Tuning a minibinder against Trichoplax MSS4

The starting design is an 86-residue helical minibinder that meets its target, the guanine nucleotide exchange factor MSS4 from Trichoplax, along three helices.

Target sequence: MATNDNQEVQSASDSNHQLTADGKNAQMIICPNCRCKILLKKTAELVNTDIFLPYMRVKKNTSNQESGQVDGEQLSQFWKVDNMFTFENVGFTKTVGSSIKYLICADCEIGPIGWHDINDKTTFLIATQRIHYSD

Starting binder: SNYRKTFRELFGEKEPLTEEEFEGMVEFYREELKKANGDREEIIRLFRKALRLQKGFNFDFEEFLNHFKDDLSEELLEEIRKLENQ

The two are predicted to dock like this:
Amino acid sequence: MATNDNQEVQSASDSNHQLTADGKNAQMIICPNCRCKILLKKTAELVNTDIFLPYMRVKKNTSNQESGQVDGEQLSQFWKVDNMFTFENVGFTKTVGSSIKYLICADCEIGPIGWHDINDKTTFLIATQRIHYSD
Amino acid sequence: SNYRKTFRELFGEKEPLTEEEFEGMVEFYREELKKANGDREEIIRLFRKALRLQKGFNFDFEEFLNHFKDDLSEELLEEIRKLENQ
């Protein structure tokens, strides 16, 4: 099954996160580029949901860019918070399509690291594959 | 950098909070202030966080703070305003 290879990549990424006994992030969540705080310990729950995110753009990885267009990927594992004020340091993009705001690092503006639907006021998602952890 | 330019071209500038989002933020903070129960250090921490989030969510901090004028002492309000000016 061709999908098993994709799941192995996601599983290897997922094996690096730790949960508290009540299912929260055991480690602080930080920006992968500038290392600013995104979420403190014990503030988000791990959820599985299928969300399309455009690929992140980093200066060192520009060789894969198309002529100003950004492809993306379907991601399946996220840190969820139920209020935007729980974040330590994020920002919203403009609304894309009818209702989607992507999340970015507010300091270095790398992203999208996350996803929000303005019609679902209690769901703010940070992709586990697009952040780092700190003790 | 290339990633910053491309990102801006696709998504534009950060949007201000909508009125509903701003009101929801005020209500969230009202609950957090009740939990702080007058703890000065915790209150200052909460408003320092609000100043960081202002950069990413784009809202008027003085308008936000004004919603709490009856919940905070005059001394603490002045201290919080000094944080904004640092």

The binder's first helix sets Phe7 and Phe11 against a largely nonpolar target surface that includes Tyr102, Ile104 and Pro112. Its second helix rests Met25 and Phe28 on the target's Phe85. Its third runs along the target from Met84 to Phe92, with Lys49 and Arg52 pairing with the target's Glu88.

All structures and outcomes here are computed, with no affinity measured. Each mutant is compared with the parent sequence, meaning the best design so far. Mutations are always in the binder.

The first mutant combines Phe28→Glu and Phe57→Met. Predicted outcome: loss of affinity. In the second helix, Glu28 hydrogen-bonds to the target's Asn83 but gives up the ring's contact with Phe85. In the third, Met57 keeps the target's Met84 and Phe92 and adds Phe85, but no longer covers Val90 and Gly91. The binder's Arg52 also loses its backbone hydrogen bond. Removing either ring could be the cost, and the parent sequence stays.

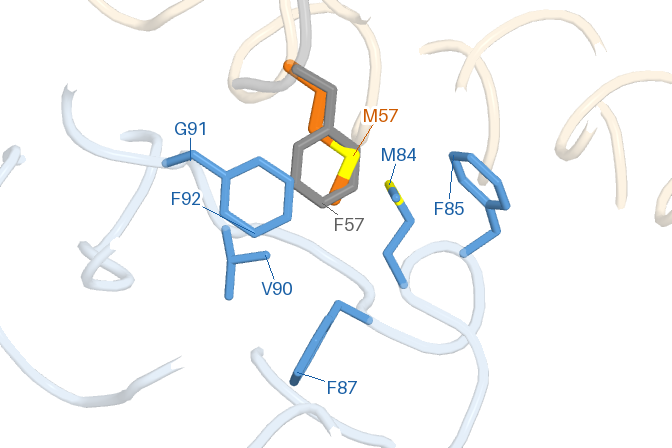
Phe57→Met, with the old side chain in gray, the new one in orange and target residues, including Met84, Val90 and Phe92, in blue. These views use one predicted model apiece and draw its polar contacts as dashes; only those that persist from model to model count as bonds in the text.

With Ser1→Gln and Glu15→Ala, predicted binding stays about level with the parent sequence. Position 1 has no steady hold on the target either way. Ala15, in the loop after the first helix, still touches the target's Lys94 but cannot form the salt bridge to Lys101, which suggests that this charge pair is dispensable. Neither mutation is kept.

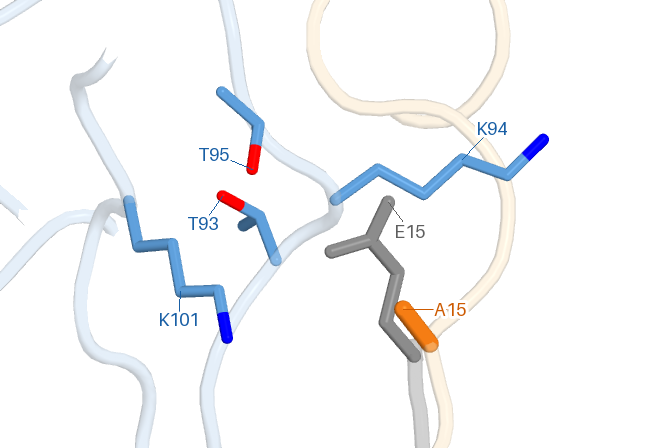
Glu15→Ala beside the target's Lys94 and Lys101.

The bottom line on Arg4→Ser with Phe7→Leu is that modelled binding is essentially unaffected. Ser4 grazes the target's Val58 and Lys59, where arginine had no lasting partner. Leu7 keeps the target's Pro112 and trades Ile104 and Gly111 for Arg57. A smaller hydrophobic side chain seems tolerable here, but the pair is not adopted.

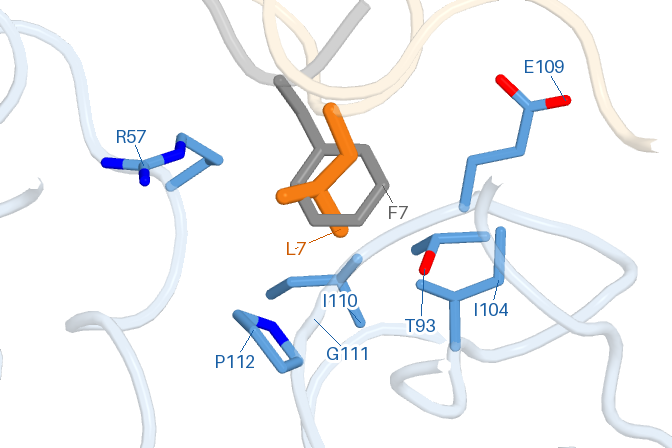
Phe7→Leu with the target's Arg57, Ile104, Gly111 and Pro112.

For Ser1→Asn alone, the prediction is no real change in affinity. Neither side chain engages the target steadily from this end of the chain, and serine stays.

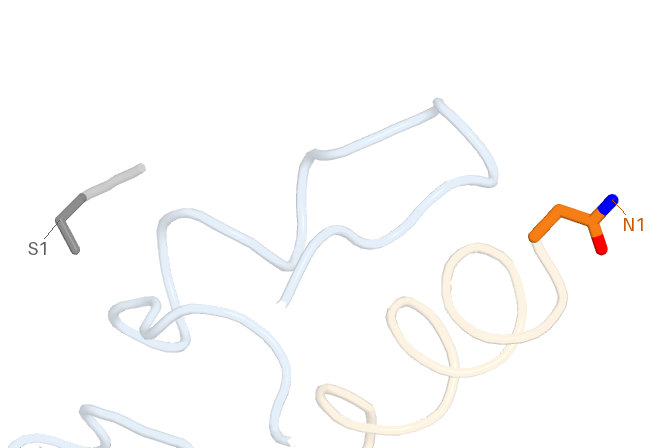
Ser1→Asn, with the old binder laid onto the new pose and no target residue close enough to draw.

The next mutant carries Leu10→Gly and Arg52→Phe, and relative to the parent sequence its computed binding deteriorates. Arg52 gave the target's Glu88 both a salt bridge and a hydrogen bond to its backbone, and phenylalanine can supply neither. Gly10 gains a backbone hydrogen bond with the target's Lys94, but the binder shifts and loses salt bridges to Glu109 and Lys101. Glycine may also loosen the first helix, so the cause is ambiguous. Both mutations are dropped.

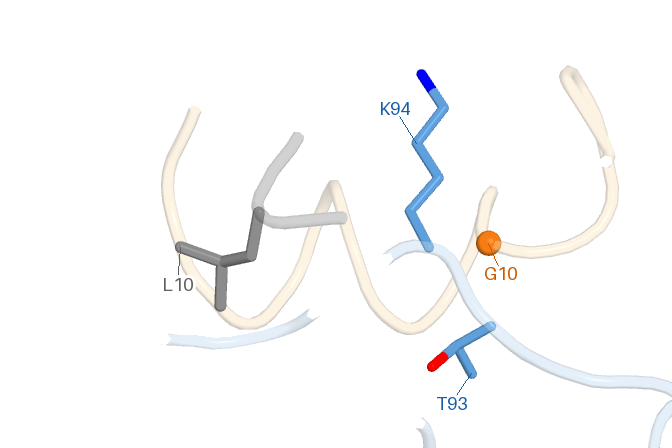
Leu10→Gly near the target's Thr93 and Lys94, with the old binder laid onto the new pose.

Arg4→Ser with Glu15→Asp comes out with predicted binding much as before. Ser4 only brushes the target's Arg57. Asp15 keeps the negative charge but is one carbon shorter, and the salt bridge to the target's Lys101 fades to a glancing contact. Again that bridge appears to matter little, and the parent sequence stands.

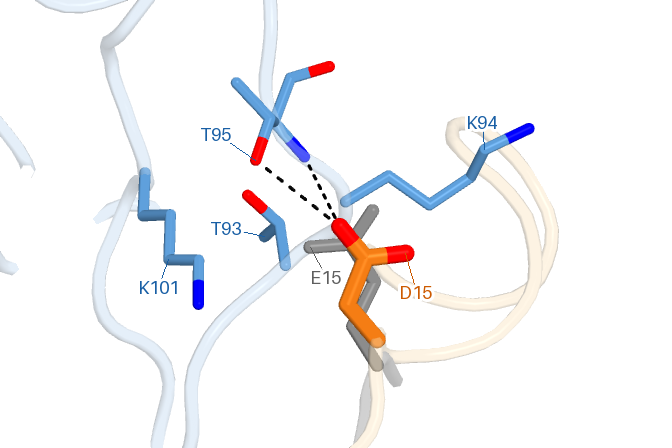
Glu15→Asp with the target's Thr93, Lys94, Thr95 and Lys101.

For Thr6→Asp, the expected outcome is no appreciable change in affinity. Unlike threonine, the aspartate settles against the target's Val96, and the binder's Phe7 picks up the target's Arg57. A carboxylate has little to offer a valine, which may be why the added contact earns nothing. The mutation is set aside.

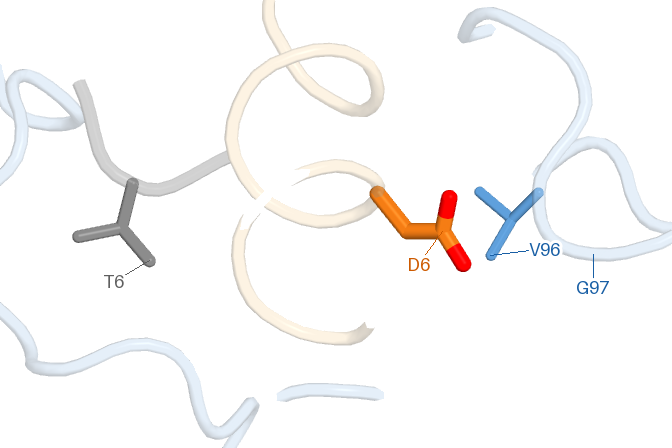
Thr6→Asp by the target's Val96 and Gly97, with the old binder laid onto the new pose.

With Arg4→Phe and Phe11→Val, modelled binding improves on the parent sequence. Phe11 lay against the target's Pro54, Thr93, Val96 and Tyr102, whereas Val11 sits on Ile104 and Glu109 in a shifted pose. The binder's Leu10 now makes a backbone hydrogen bond with the target's Lys94, while Phe4 merely skims Val70. The smaller side chain at 11 may let the first helix seat differently, though the two effects cannot be separated. This mutant becomes the parent sequence.

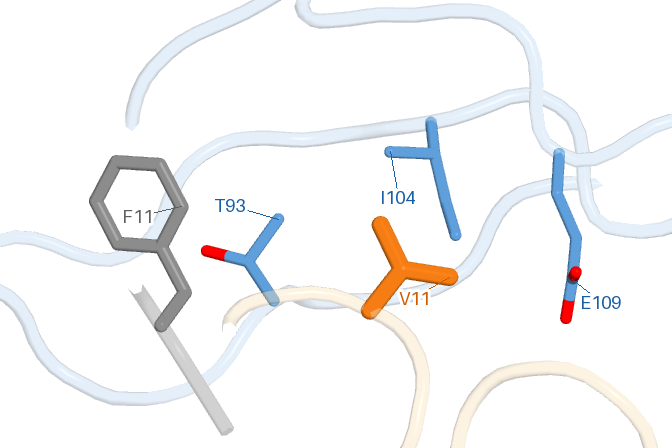
Phe11→Val with the target's Thr93, Ile104 and Glu109, and the old binder laid onto the new pose.

The verdict on Glu15→Thr with Glu21→Pro is much poorer predicted binding. Thr15 loses a hydrogen bond to the target's Thr95 and the salt bridge to Lys101. Pro21 adds the target's Phe92 and Lys101 to an existing contact with Met84, but the binder moves, and its Val11 and Lys14 both let go of the target's Glu109. Since position 15 tolerated earlier changes, suspicion falls on the proline, which could distort the second helix, although no mutant isolates it. Neither is kept.

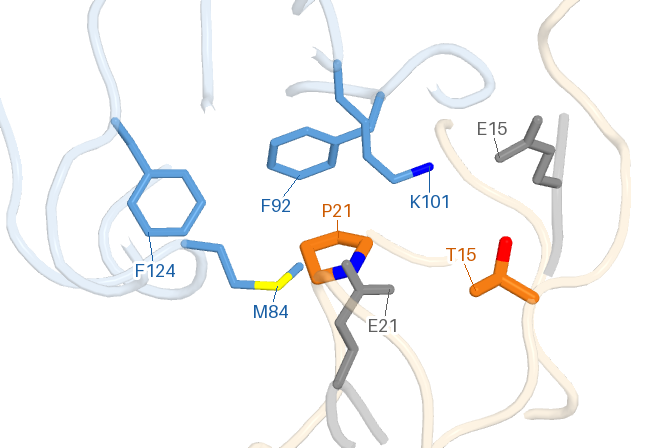
Glu21→Pro and Glu15→Thr with the target's Met84, Phe92 and Lys101, and the old binder laid onto the new pose.

Thr6→Ile paired with Arg52→Ser gives a predicted loss of affinity. Position 6 goes from a faint touch on the target's Thr62 to no steady contact. Ser52, short and neutral, loses both of arginine's bonds to the target's Glu88, which looks like the larger sacrifice. The parent sequence is retained.

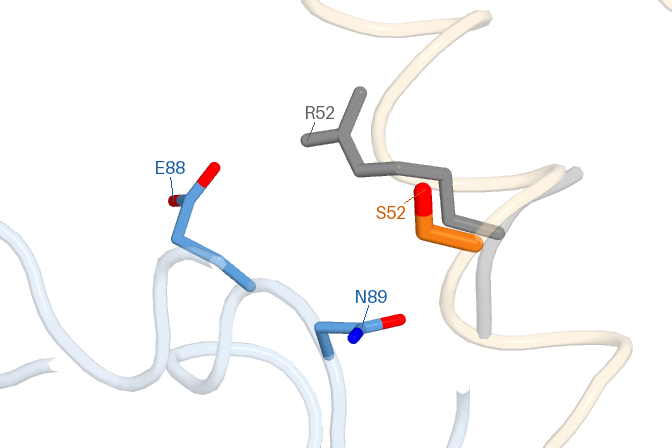
Arg52→Ser beside the target's Glu88 and Asn89.

With Met25→Phe and Leu53→Asn, computed binding falls far below that of the parent sequence. Phe25 leans on the target's Phe85 as methionine did. In the third helix, Asn53 gives up leucine's contact with that ring and only grazes Phe87 and Glu88. The pose shifts, and the binder's Leu10 loses its backbone bond to the target's Lys94. Crowding at 25 or a polar group left without a partner at 53 could be responsible. Both are discarded.

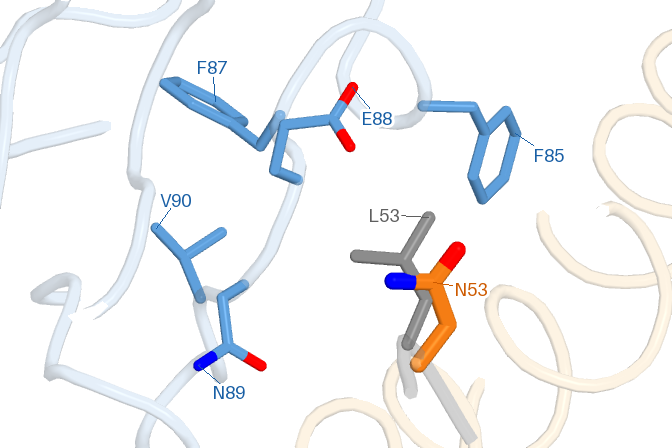
Leu53→Asn with the target's Phe85, Phe87 and Glu88.

The upshot of Tyr3→Leu is virtually unaffected binding in the model. In the current pose neither residue at this loop position holds on to the target, so tyrosine remains.

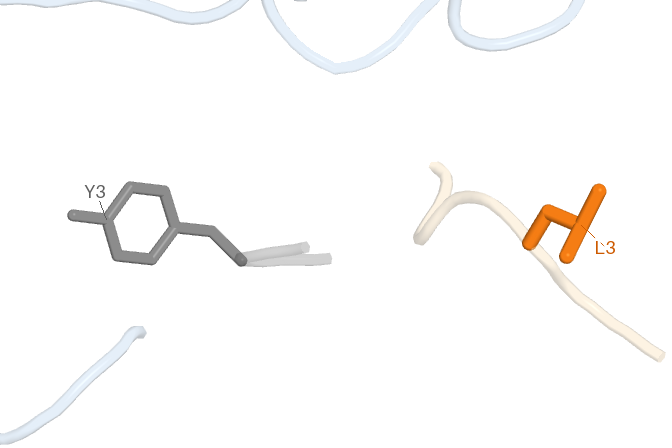
Tyr3→Leu, with the old binder laid onto the new pose and no target residue near enough to show.

Next come Met25→Gly and Phe28→Thr. Predicted outcome: gain of affinity. Gly25 all but withdraws from the target's Phe85, while Thr28 keeps contact with it and adds a hydrogen bond to Asn83. The binder's Tyr29 and Phe59 now reach Phe85 as its Phe57 leaves, so trimming these side chains may let the ring nestle differently. Glu28 also bonded to Asn83, in a mutant that fared worse, so that bond alone is no guarantee. Both mutations join the parent sequence.

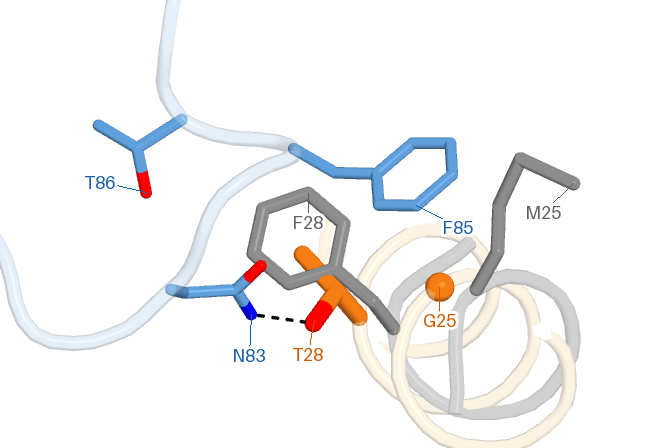
Phe28→Thr and Met25→Gly around the target's Asn83, Phe85 and Thr86.

With Leu53→Gln alone, predicted binding improves relative to the parent sequence. Leucine offered nonpolar contact with the target's Phe85 and Phe87. Glutamine still lies against Phe85 and hydrogen-bonds to the backbone of both residues, which apparently outweighs a few contacts lost elsewhere. The asparagine tried earlier, in a different background, has the same amide but is one carbon shorter and made neither bond, so reach probably matters. Gln53 is carried forward.

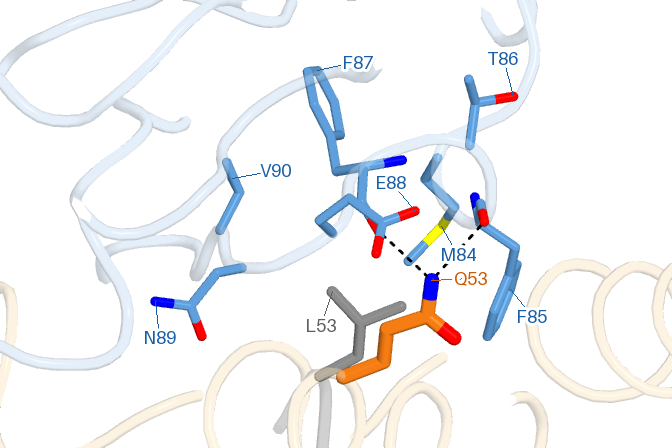
Leu53→Gln along the target's Phe85, Thr86 and Phe87.

The bottom line on Arg52→Gln is poorer modelled binding. Glutamine finds hydrogen bonds to the target's Asn89 and Asp107 but abandons Glu88, and the binder's Lys55 loses its salt bridge to Asp107. Neutral hydrogen bonds seem an inadequate substitute for a positive charge on this acidic patch. Arginine stays.

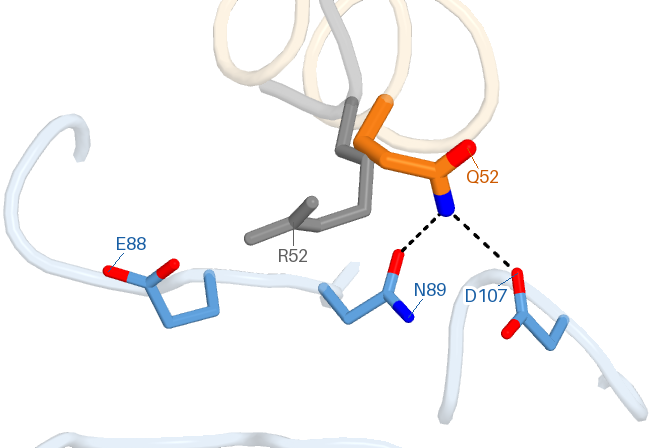
Arg52→Gln with the target's Glu88, Asn89 and Asp107.

For Ser1→Asn with Lys14→Arg, the prediction is about the same affinity. Position 1 is still free of steady contacts. Arg14 turns lysine's slight touch on the target's Glu109 into a salt bridge, but the pose shifts, and the binder's Glu9 and Phe57 lose contacts with the target's Lys94 and Gly91, respectively. Gains and losses may cancel, and the parent sequence is unchanged.

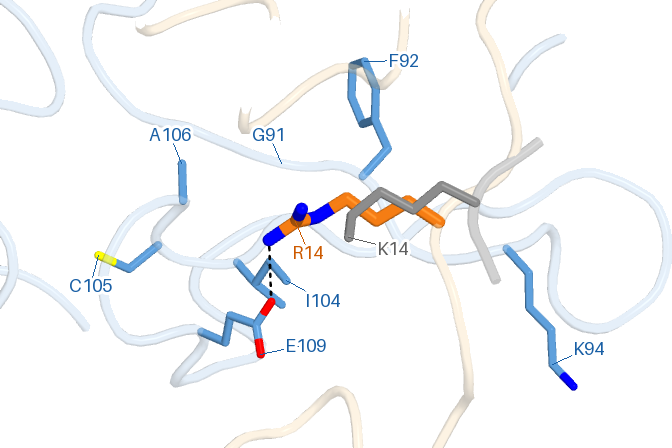
Lys14→Arg near the target's Phe92 and Glu109.

With Arg52→Ser on its own, computed binding deteriorates against the parent sequence. This time serine preserves the hydrogen bond to the backbone of the target's Glu88, but the salt bridge is gone, as is the binder's Glu9 bond to the target's Lys94. Every replacement at 52 has lost that bridge and come in a weaker-ranked mutant, which points to the charge as the valuable feature. The mutation is not kept.

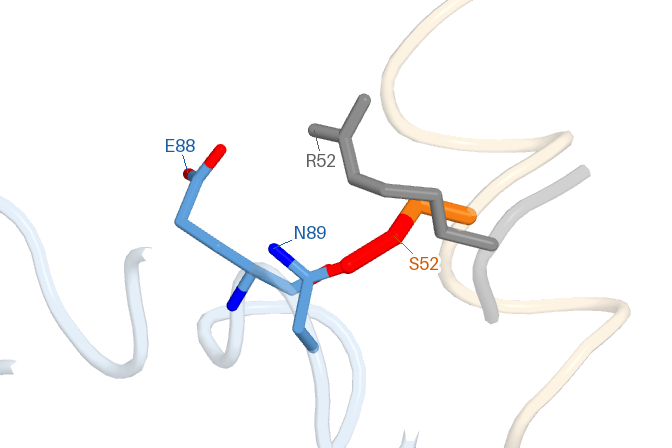
Arg52→Ser next to the target's Glu88 and Asn89.

The best design overall carries Arg4→Phe, Phe11→Val, Met25→Gly, Phe28→Thr and Leu53→Gln. It is predicted to bind far better than the starting design, with a confidently modelled interface.

Final binder: SNYFKTFRELVGEKEPLTEEEFEGGVETYREELKKANGDREEIIRLFRKALRQQKGFNFDFEEFLNHFKDDLSEELLEEIRKLENQ

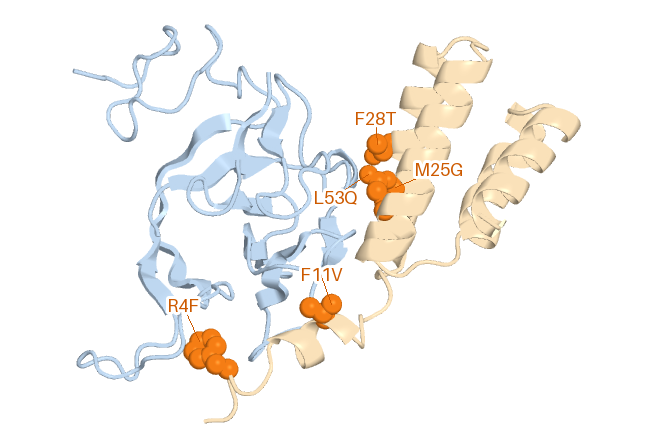
The final complex, with the target in pale blue, the binder in pale orange and side chains that differ from the start as orange spheres.

The predictions favor a binder anchored by its third helix. The clearest preferences are arginine at 52, joining Lys49 on the target's Glu88, and glutamine at 53, long enough to bond to the backbone of the target's Phe85 and Phe87. Beside them, Gly56 pairs backbone to backbone with the target's Phe92, and Phe57 covers Met84, Val90, Gly91 and Phe92, though its ring is never tested alone.

Elsewhere, the models favor small side chains at 25 and 28, taken together, around the target's Phe85. At the front of the binder they favor valine at 11 together with phenylalanine at 4, which ends up on the target's Phe52 and Pro54. There, hydrophobic Phe7 and Val11 cover the target's Ile104, and Leu10 makes a backbone bond with Lys94. The changes tried at positions 1, 3, 6, 14 and 15 bring no predicted gain. The main thing to avoid is removing the charge at 52. Proline at 21, and phenylalanine at 25 combined with asparagine at 53, also warrant caution, since they appear in the mutants with the largest predicted losses.